Design review of a minibinder against a HEPN domain-containing protein

The target was a HEPN domain-containing protein from the bacterial candidate phyla, possibly a single domain of it. The site was mostly helical, with some adjoining loops.

Target sequence: MDYKEVVMYWKKTAEHDFDTMLGLKKLKRYSDCLFFGHIVLEKILKALVVKITKKQSPRIHDLVRLHDLAKLNLSEEYILFLKEVNNFNIATRYPDFKLQFYQVCTRDFTEGYYKRIVALYEMLCQKLK

Starting binder, 72 residues: NLKPFTKAEQALFMRYITRMTALAKERFDALEEAVGEDDVSDEEHAEVEAYLREEFAKMFKEMMKALKKLNQ

Structure prediction before any mutation:
Amino acid sequence: MDYKEVVMYWKKTAEHDFDTMLGLKKLKRYSDCLFFGHIVLEKILKALVVKITKKQSPRIHDLVRLHDLAKLNLSEEYILFLKEVNNFNIATRYPDFKLQFYQVCTRDFTEGYYKRIVALYEMLCQKLK
Amino acid sequence: NLKPFTKAEQALFMRYITRMTALAKERFDALEEAVGEDDVSDEEHAEVEAYLREEFAKMFKEMMKALKKLNQ
């Protein structure tokens, strides 16, 4: 498969899931919203990895590792944020914690992360152009 | 139905999730270092996942006890 087709695949699926994340926020499905925030950042980062390496994307969920493979060299503030977003993937993928994660994700908790995820996603989309 | 967590409960929960995330990273990084990133089989990956599920179940029990104490 041509690497440009793989980049487009990740870009298009990230756009689809971004729309889903926006909808979940509007529906006040906060934990699901943050879970999709991780998925969205993962997919756009995979697009950037494929663009620079011209190889298949790695099978990893770690946003910091994907950032490093994409050679983005973002500031420490962004790296720490990616570490925090990684937690949302773990919290929802392991069923024992899921109900408690629903209780963690209040409006205020979610709003802060949501705004930063949106801003970071949009910046990463610009880097993909 | 589910009562929102207080900030103290949120912090406690996120401490456990951060420990879980760090453990997952440690184990998958060690596996990739041992066999090479592109050489990790589905079976080897599943073995790490099974180990993590057991450890996370223990951490869940610990967390639930800590949450109950926090509310006393």

All structures and outcomes here were computed from models of the interface, not measured. Target residues are always labelled as such, and all others are the binder's. Each round edited the best design so far, called the incumbent, and edits were carried forward only where stated.

Round 1 considered L2→Y + F60→Y. L2, in the opening loop, lay against target L99, Y102 and Q103, and F60, in helix 2, against target D96, F97 and Q100. The pair left predicted binding about the same. Y2 lost target Q103, while Y60 added hydrogen bonds to target Q100 and the target D96 backbone, with no evident net benefit.

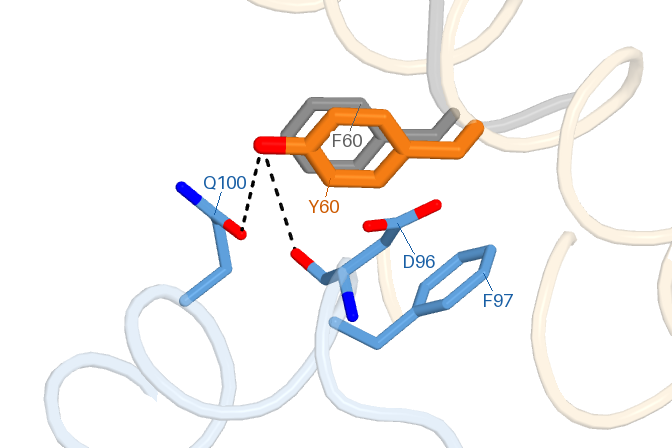
F60→Y beside target D96, F97 and Q100, with the old side chain gray, the new one orange and target residues blue. Throughout, dashed lines are the polar contacts of just the one model drawn; the discussion ignores those that don't recur across predictions.

Round 2 grafted on E33→D + R53→A. E33, in helix 1, had no steady contact, and R53, in helix 2, rested on target Y94. The modelled grip improved, and this became the incumbent. A53 made no lasting contact, but D33 and nearby D29 formed salt bridges with target R65, while K25 settled against target D62 and E32 against target I60. The shorter acid may have suited the arginine's position better.

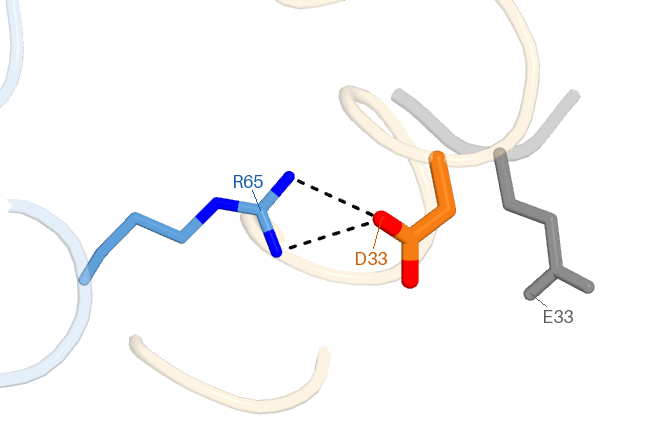
E33→D beside target R65.

Round 3 tried L2→P + F60→M, where L2 touched target L99, Y102 and Q103, and F60 touched target D96 and F97. So edited, the binder was predicted to bind less strongly. P2 lost target L99, while M60 kept the same neighbours. Either reduced loop packing or the missing aromatic ring could have been responsible.

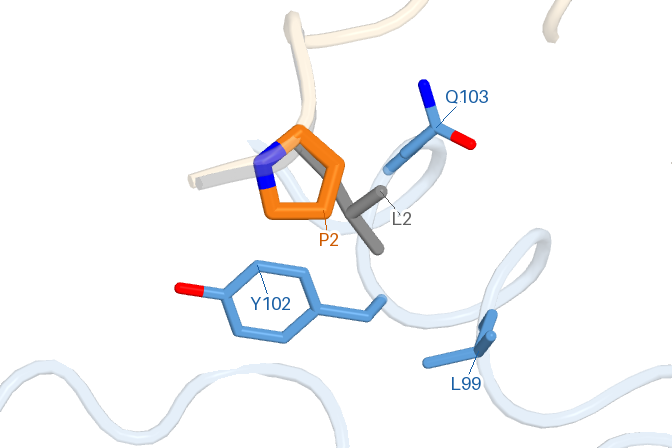
L2→P beside target L99, Y102 and Q103.

Round 4 made the edit F5→M, at a loop residue that lay against target Q100, Q103 and V104 and shared a backbone hydrogen bond with target Q103. The computed outcome was a decline. M5 kept those contacts, but K25's packing against target D62 and D29's bridge to target R65 disappeared. A flexible chain probably seated the binder less well than the flat ring.

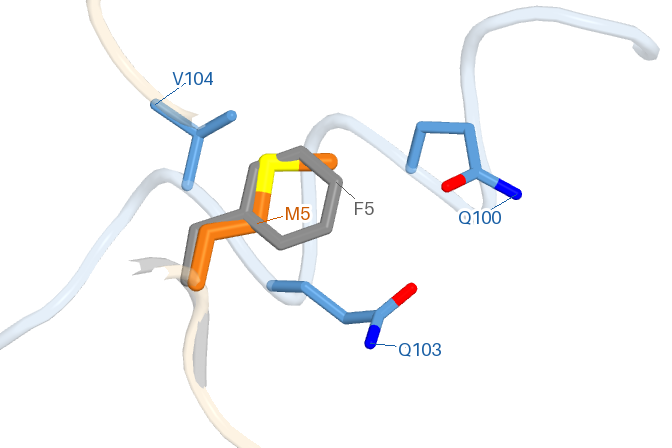
F5→M beside target Q100, Q103 and V104.

Round 5 tested I17→L in helix 1, where isoleucine nestled among target N87, I90, A91 and F97. Judged against the incumbent, the predicted hold was looser. L17 lost target I90 and F97, F13 lost target A91, and T21 lost target I90. Since the two side chains are similarly hydrophobic, shape was the likely cause.

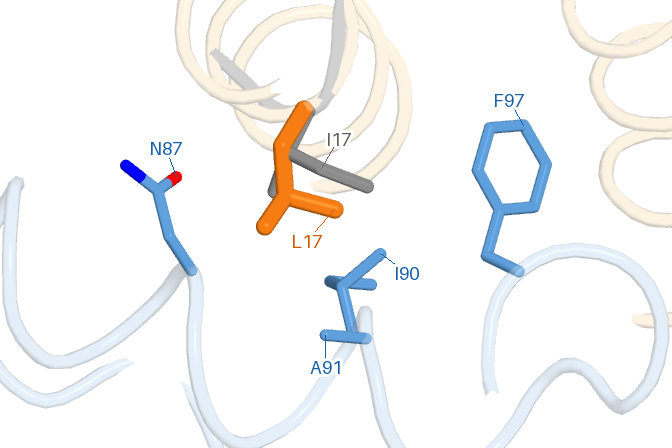
I17→L beside target N87, I90, A91 and F97.

Round 6 considered D42→A, at a helix 2 acid paired with target R59. The edit tended to leave predicted binding alone. A42 had no steady contact, suggesting that the salt bridge had contributed little, as is common when water competes for the charges.

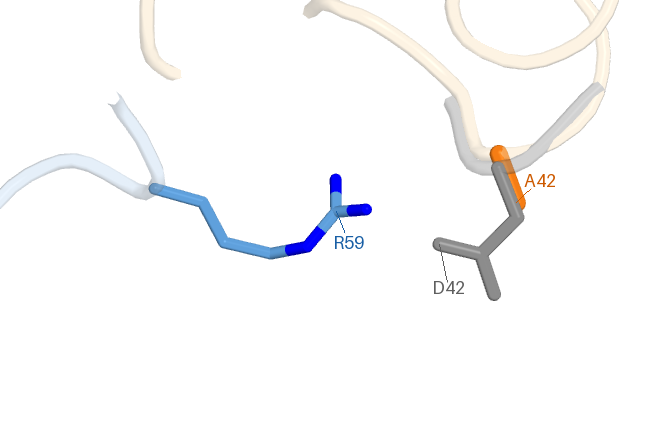
D42→A beside target R59.

Round 7 grafted E32→F onto helix 1, where glutamate touched target I60 and formed a salt bridge with target R65. The modelled grip improved greatly, and this became the incumbent. F32 lay against both residues, and E37 also gained contact with target I60. The ring probably covered the isoleucine and the arginine's hydrocarbon stem better, while neighbouring acids still satisfied the charge.

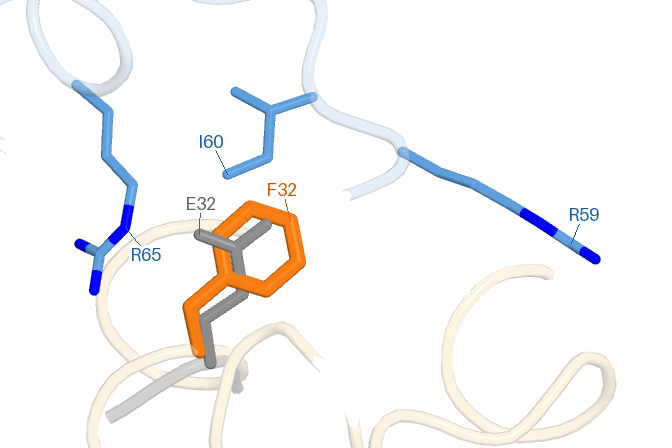
E32→F beside target R59, I60 and R65.

Round 8 tried M59→I, at a helix 2 residue that only grazed target F97. With this edit, the binder was expected to bind about as strongly. I59 was equally peripheral, which likely explained the tolerance.

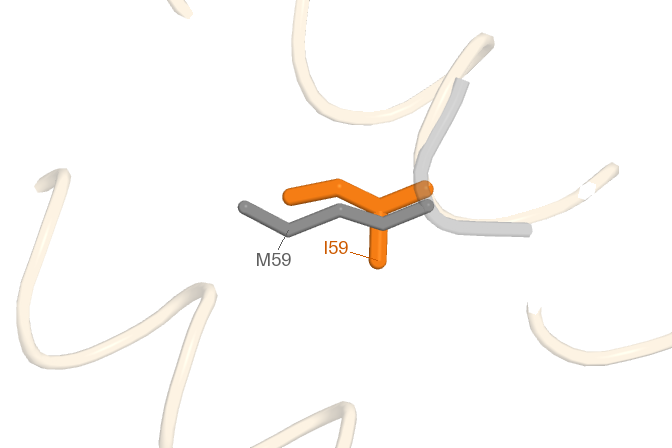
M59→I, with no target residue near enough to be drawn.

Round 9 made the edits M14→N + T21→N in helix 1. M14 touched target N87 and F109, while T21 touched target N86 and I90 and hydrogen-bonded to target N87. The computed outcome was a steep decline. N14 had no steady contact, and N21 kept the hydrogen bond but lost target I90. T18's bond to target N87 and K25's packing against target D62 also went. Polar amides probably served this nonpolar patch poorly, though neither edit was tested alone.

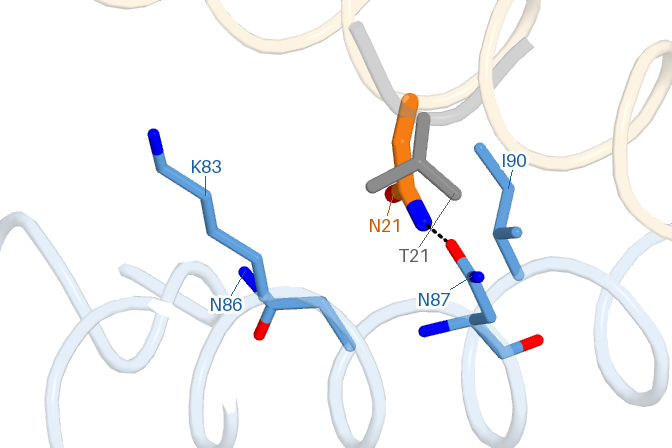
T21→N beside target K83, N86, N87 and I90.

Round 10 tested M20→V + K25→S in helix 1. M20 covered target I90 and F97, while K25 touched target V64 and formed a salt bridge with target D62. Against the incumbent, the predicted hold was neither firmer nor looser. V20 kept only target F97, S25 hydrogen-bonded to target D62, and some packing by F13, M14 and F56 was lost. The contacts did not explain why this cost so little.

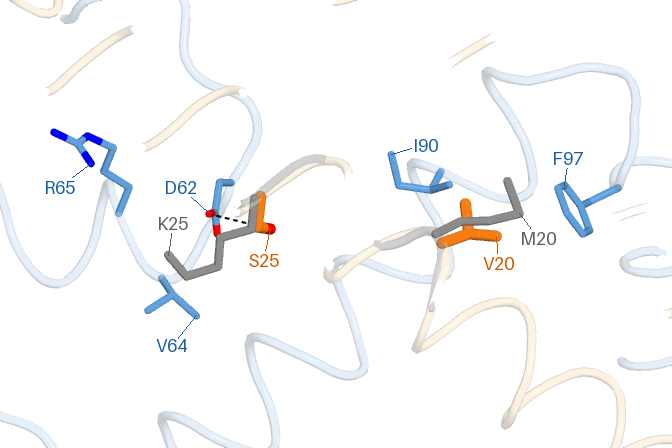
K25→S and M20→V beside target D62, V64, R65, I90 and F97.

Round 11 considered L2→F + I17→Q. L2 lay against target L99, Y102 and Q103, and I17 against target N87, I90, A91 and F97. The pair worsened predicted binding. F2 lost target Q103. Q17 hydrogen-bonded to the target A91 backbone but, like leucine, lost target I90 and F97. That parallel made position 17 the likelier cause.

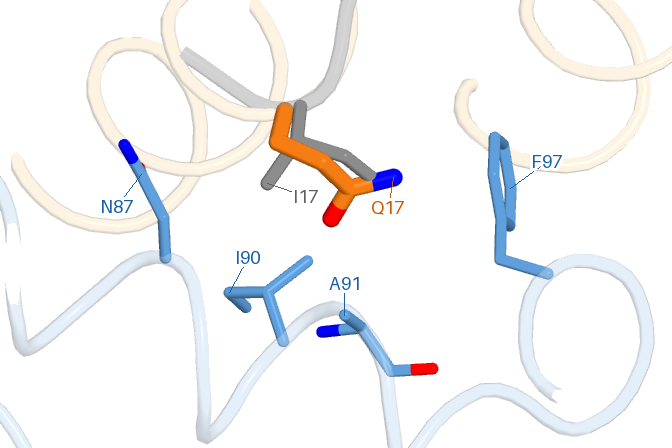
I17→Q beside target N87, I90, A91 and F97.

Round 12 grafted on F5→L + M20→R, where F5 met target Q100, Q103 and V104, and M20 met target I90 and F97. The modelled grip loosened. L5 lost target Q100 and the backbone bond to target Q103, and Q10 lost its bond to the target V104 backbone, although P4 now reached target T106. R20 kept only target F97. A shifted loop or a charge beside nonpolar residues could each have contributed.

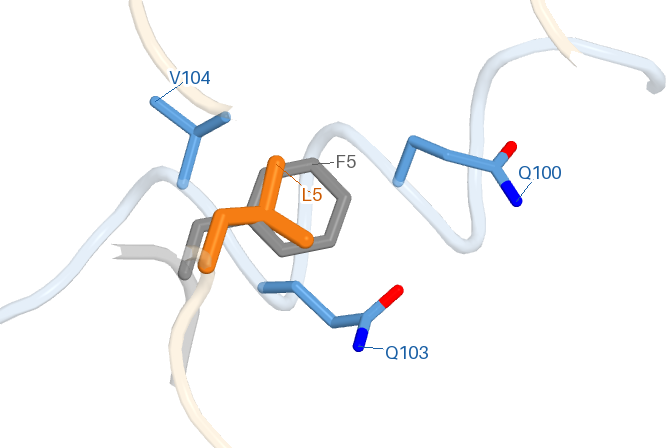
F5→L beside target Q100, Q103 and V104.

Round 13 tried K25→R + F60→Y. K25 paired with target D62 and touched target V64, while F60 rested on target D96 and F97. The edited binder was predicted to bind about as strongly. Both positions kept their contacts, Y60 bonded to the target D96 backbone, and R25 came near the like charge of target K83. These effects were presumably small or offsetting.

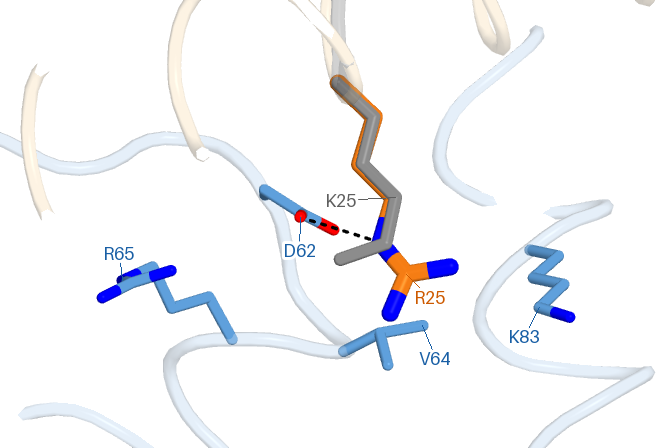
K25→R beside target D62, V64, R65 and K83.

Round 14 made the edits M20→A + E37→S. M20 touched target I90 and F97, while E37, in the loop between the helices, touched target P58, I60 and L69 and paired with target R65. Computed binding was essentially unchanged. A20 kept only target F97, which F56 now also reached, and S37 kept only target I60. Neither long side chain seemed essential.

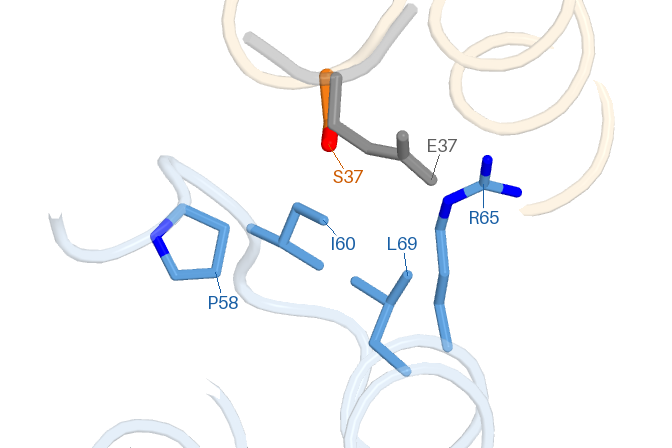
E37→S beside target P58, I60, R65 and L69.

Round 15 tested D33→E + L52→W. D33 formed a salt bridge with target R65, and L52, in helix 2, just brushed target Y94. Compared with the incumbent, the predicted hold was looser. E33 lost the bridge, W52 still hardly reached target Y94, and E49 lost its hydrogen bond to that tyrosine. The longer acid may have fitted poorly, or the bulky ring may have disturbed E49.

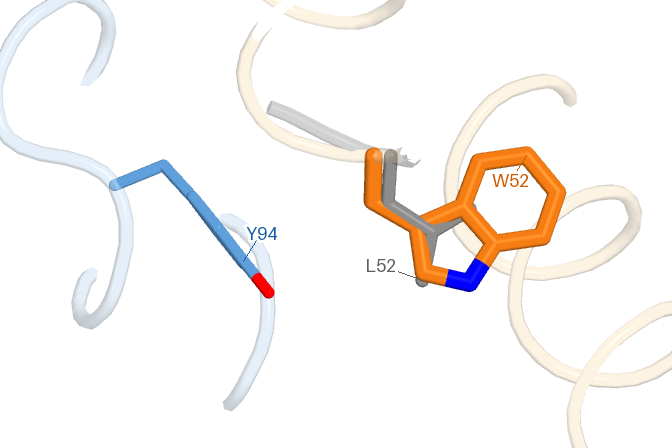
L52→W beside target Y94.

Round 16 considered L2→T + F60→Y, where L2 contacted target L99, Y102 and Q103, and F60 contacted target D96 and F97. The pair left predicted binding much as it was. T2 only skimmed target Q103, and Y60 again bonded to the target D96 backbone. Unless that bond compensated, packing at position 2 mattered little, so the decline in round 3 more likely came from proline's backbone constraint or from M60.

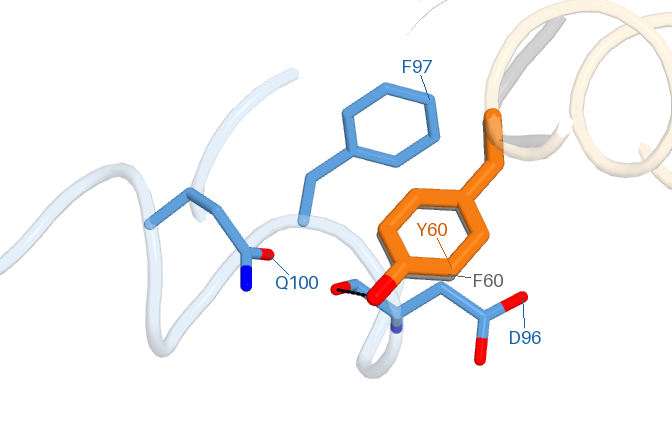
F60→Y beside target D96, F97 and Q100.

Round 17 grafted I17→M + A24→E onto helix 1. I17 sat among target N87, I90, A91 and F97, while A24 scarcely reached target I90. The modelled grip was about unchanged. M17 lost target I90 but, unlike leucine and glutamine, kept target F97. E24 touched target I90 and paired with target R93, and M14 and T21 gained packing. Either methionine fitted acceptably or E24 made up for it.

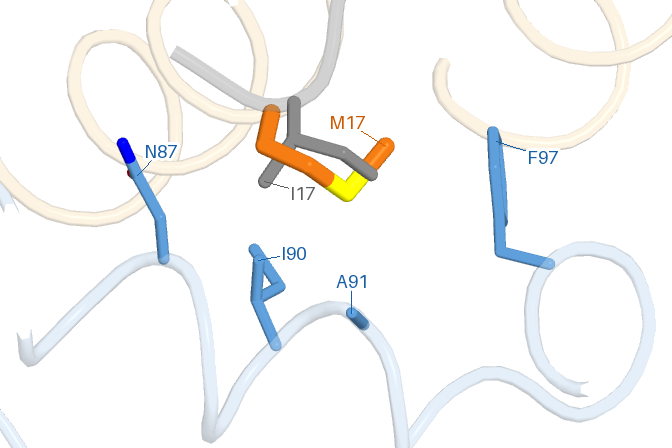
I17→M beside target N87, I90, A91 and F97.

Round 18 tried D33→Q + L52→W, where D33 paired with target R65 and L52 lay at the fringe of target Y94. With these edits, the binder was predicted to bind far less strongly. Q33 had no steady contact, and W52 stayed marginal. H45 gained a bond to the target R59 backbone, but E49 lost its bond to target Y94, and K25 and E37 lost some packing. Only position 33 differed from round 15, suggesting that negative charge there helped even without a steady bridge.

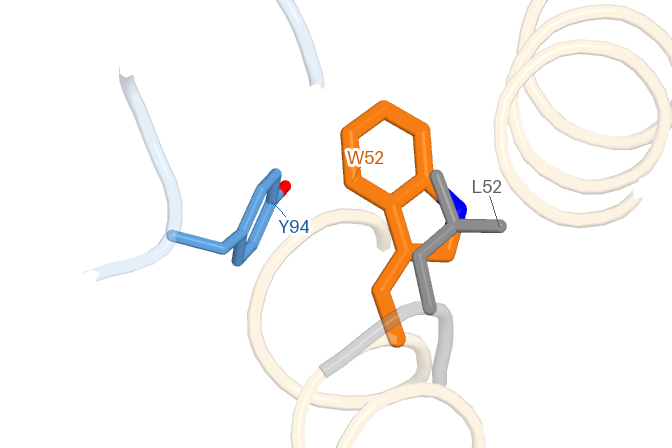
L52→W beside target Y94.

Round 19 made the edit A53→R, restoring the starting residue where alanine had no steady contact. The computed outcome was no appreciable change. R53 found no lasting partner either, which suggested that E33→D had supplied the gain in round 2.

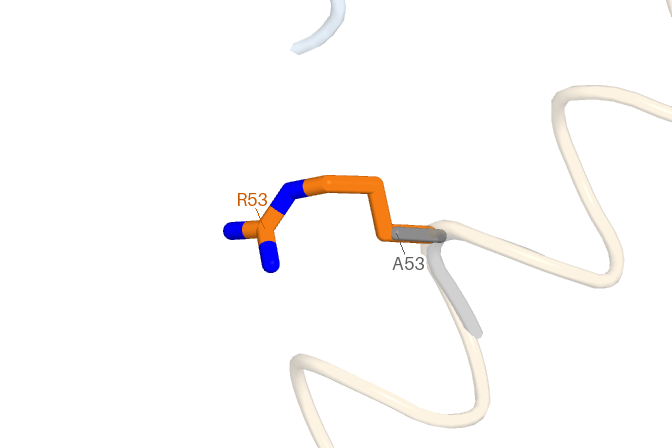
A53→R, with no target residue near enough to be drawn.

The best design overall was the incumbent from round 7, carrying E32→F + E33→D + R53→A. Its predicted binding ranked far above that of the start, and its interface was modelled with confidence.

Final sequence: NLKPFTKAEQALFMRYITRMTALAKERFDALFDAVGEDDVSDEEHAEVEAYLAEEFAKMFKEMMKALKKLNQ

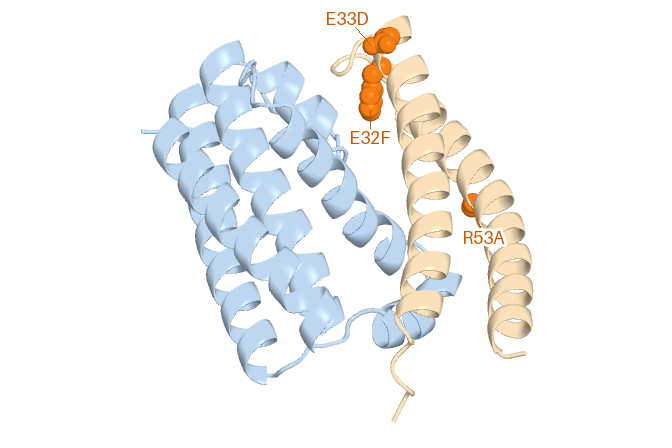
The final complex, with the target pale blue, the binder pale orange and the side chains that differ from the start as orange spheres.

The predictions most clearly favored an aromatic ring at position 32 against target I60 and R65, with a short acid at 33 paired to that arginine. Along helix 1, they favored F13, M14, I17 and T21 over the patch around target N87, I90, A91 and F97, although F13 was never varied and M14 and T21 were edited only together. In the opening loop they preferred phenylalanine at 5, against target Q100, Q103 and V104. At 60, either phenylalanine or tyrosine served beside target D96 and F97.

The models disfavored leucine at 17 and methionine at 5. On the less direct evidence of paired edits, they also argued against polar amides at 14, 17 and 21, leucine at 5 with arginine at 20, proline at 2 with methionine at 60, and lengthening or neutralizing D33 alongside tryptophan at 52. Positions 25, 37, 42, 53 and 59 tolerated the edits tried, as did 20 when made smaller. Additional hydrogen bonds at position 60 brought no evident gain in predicted binding.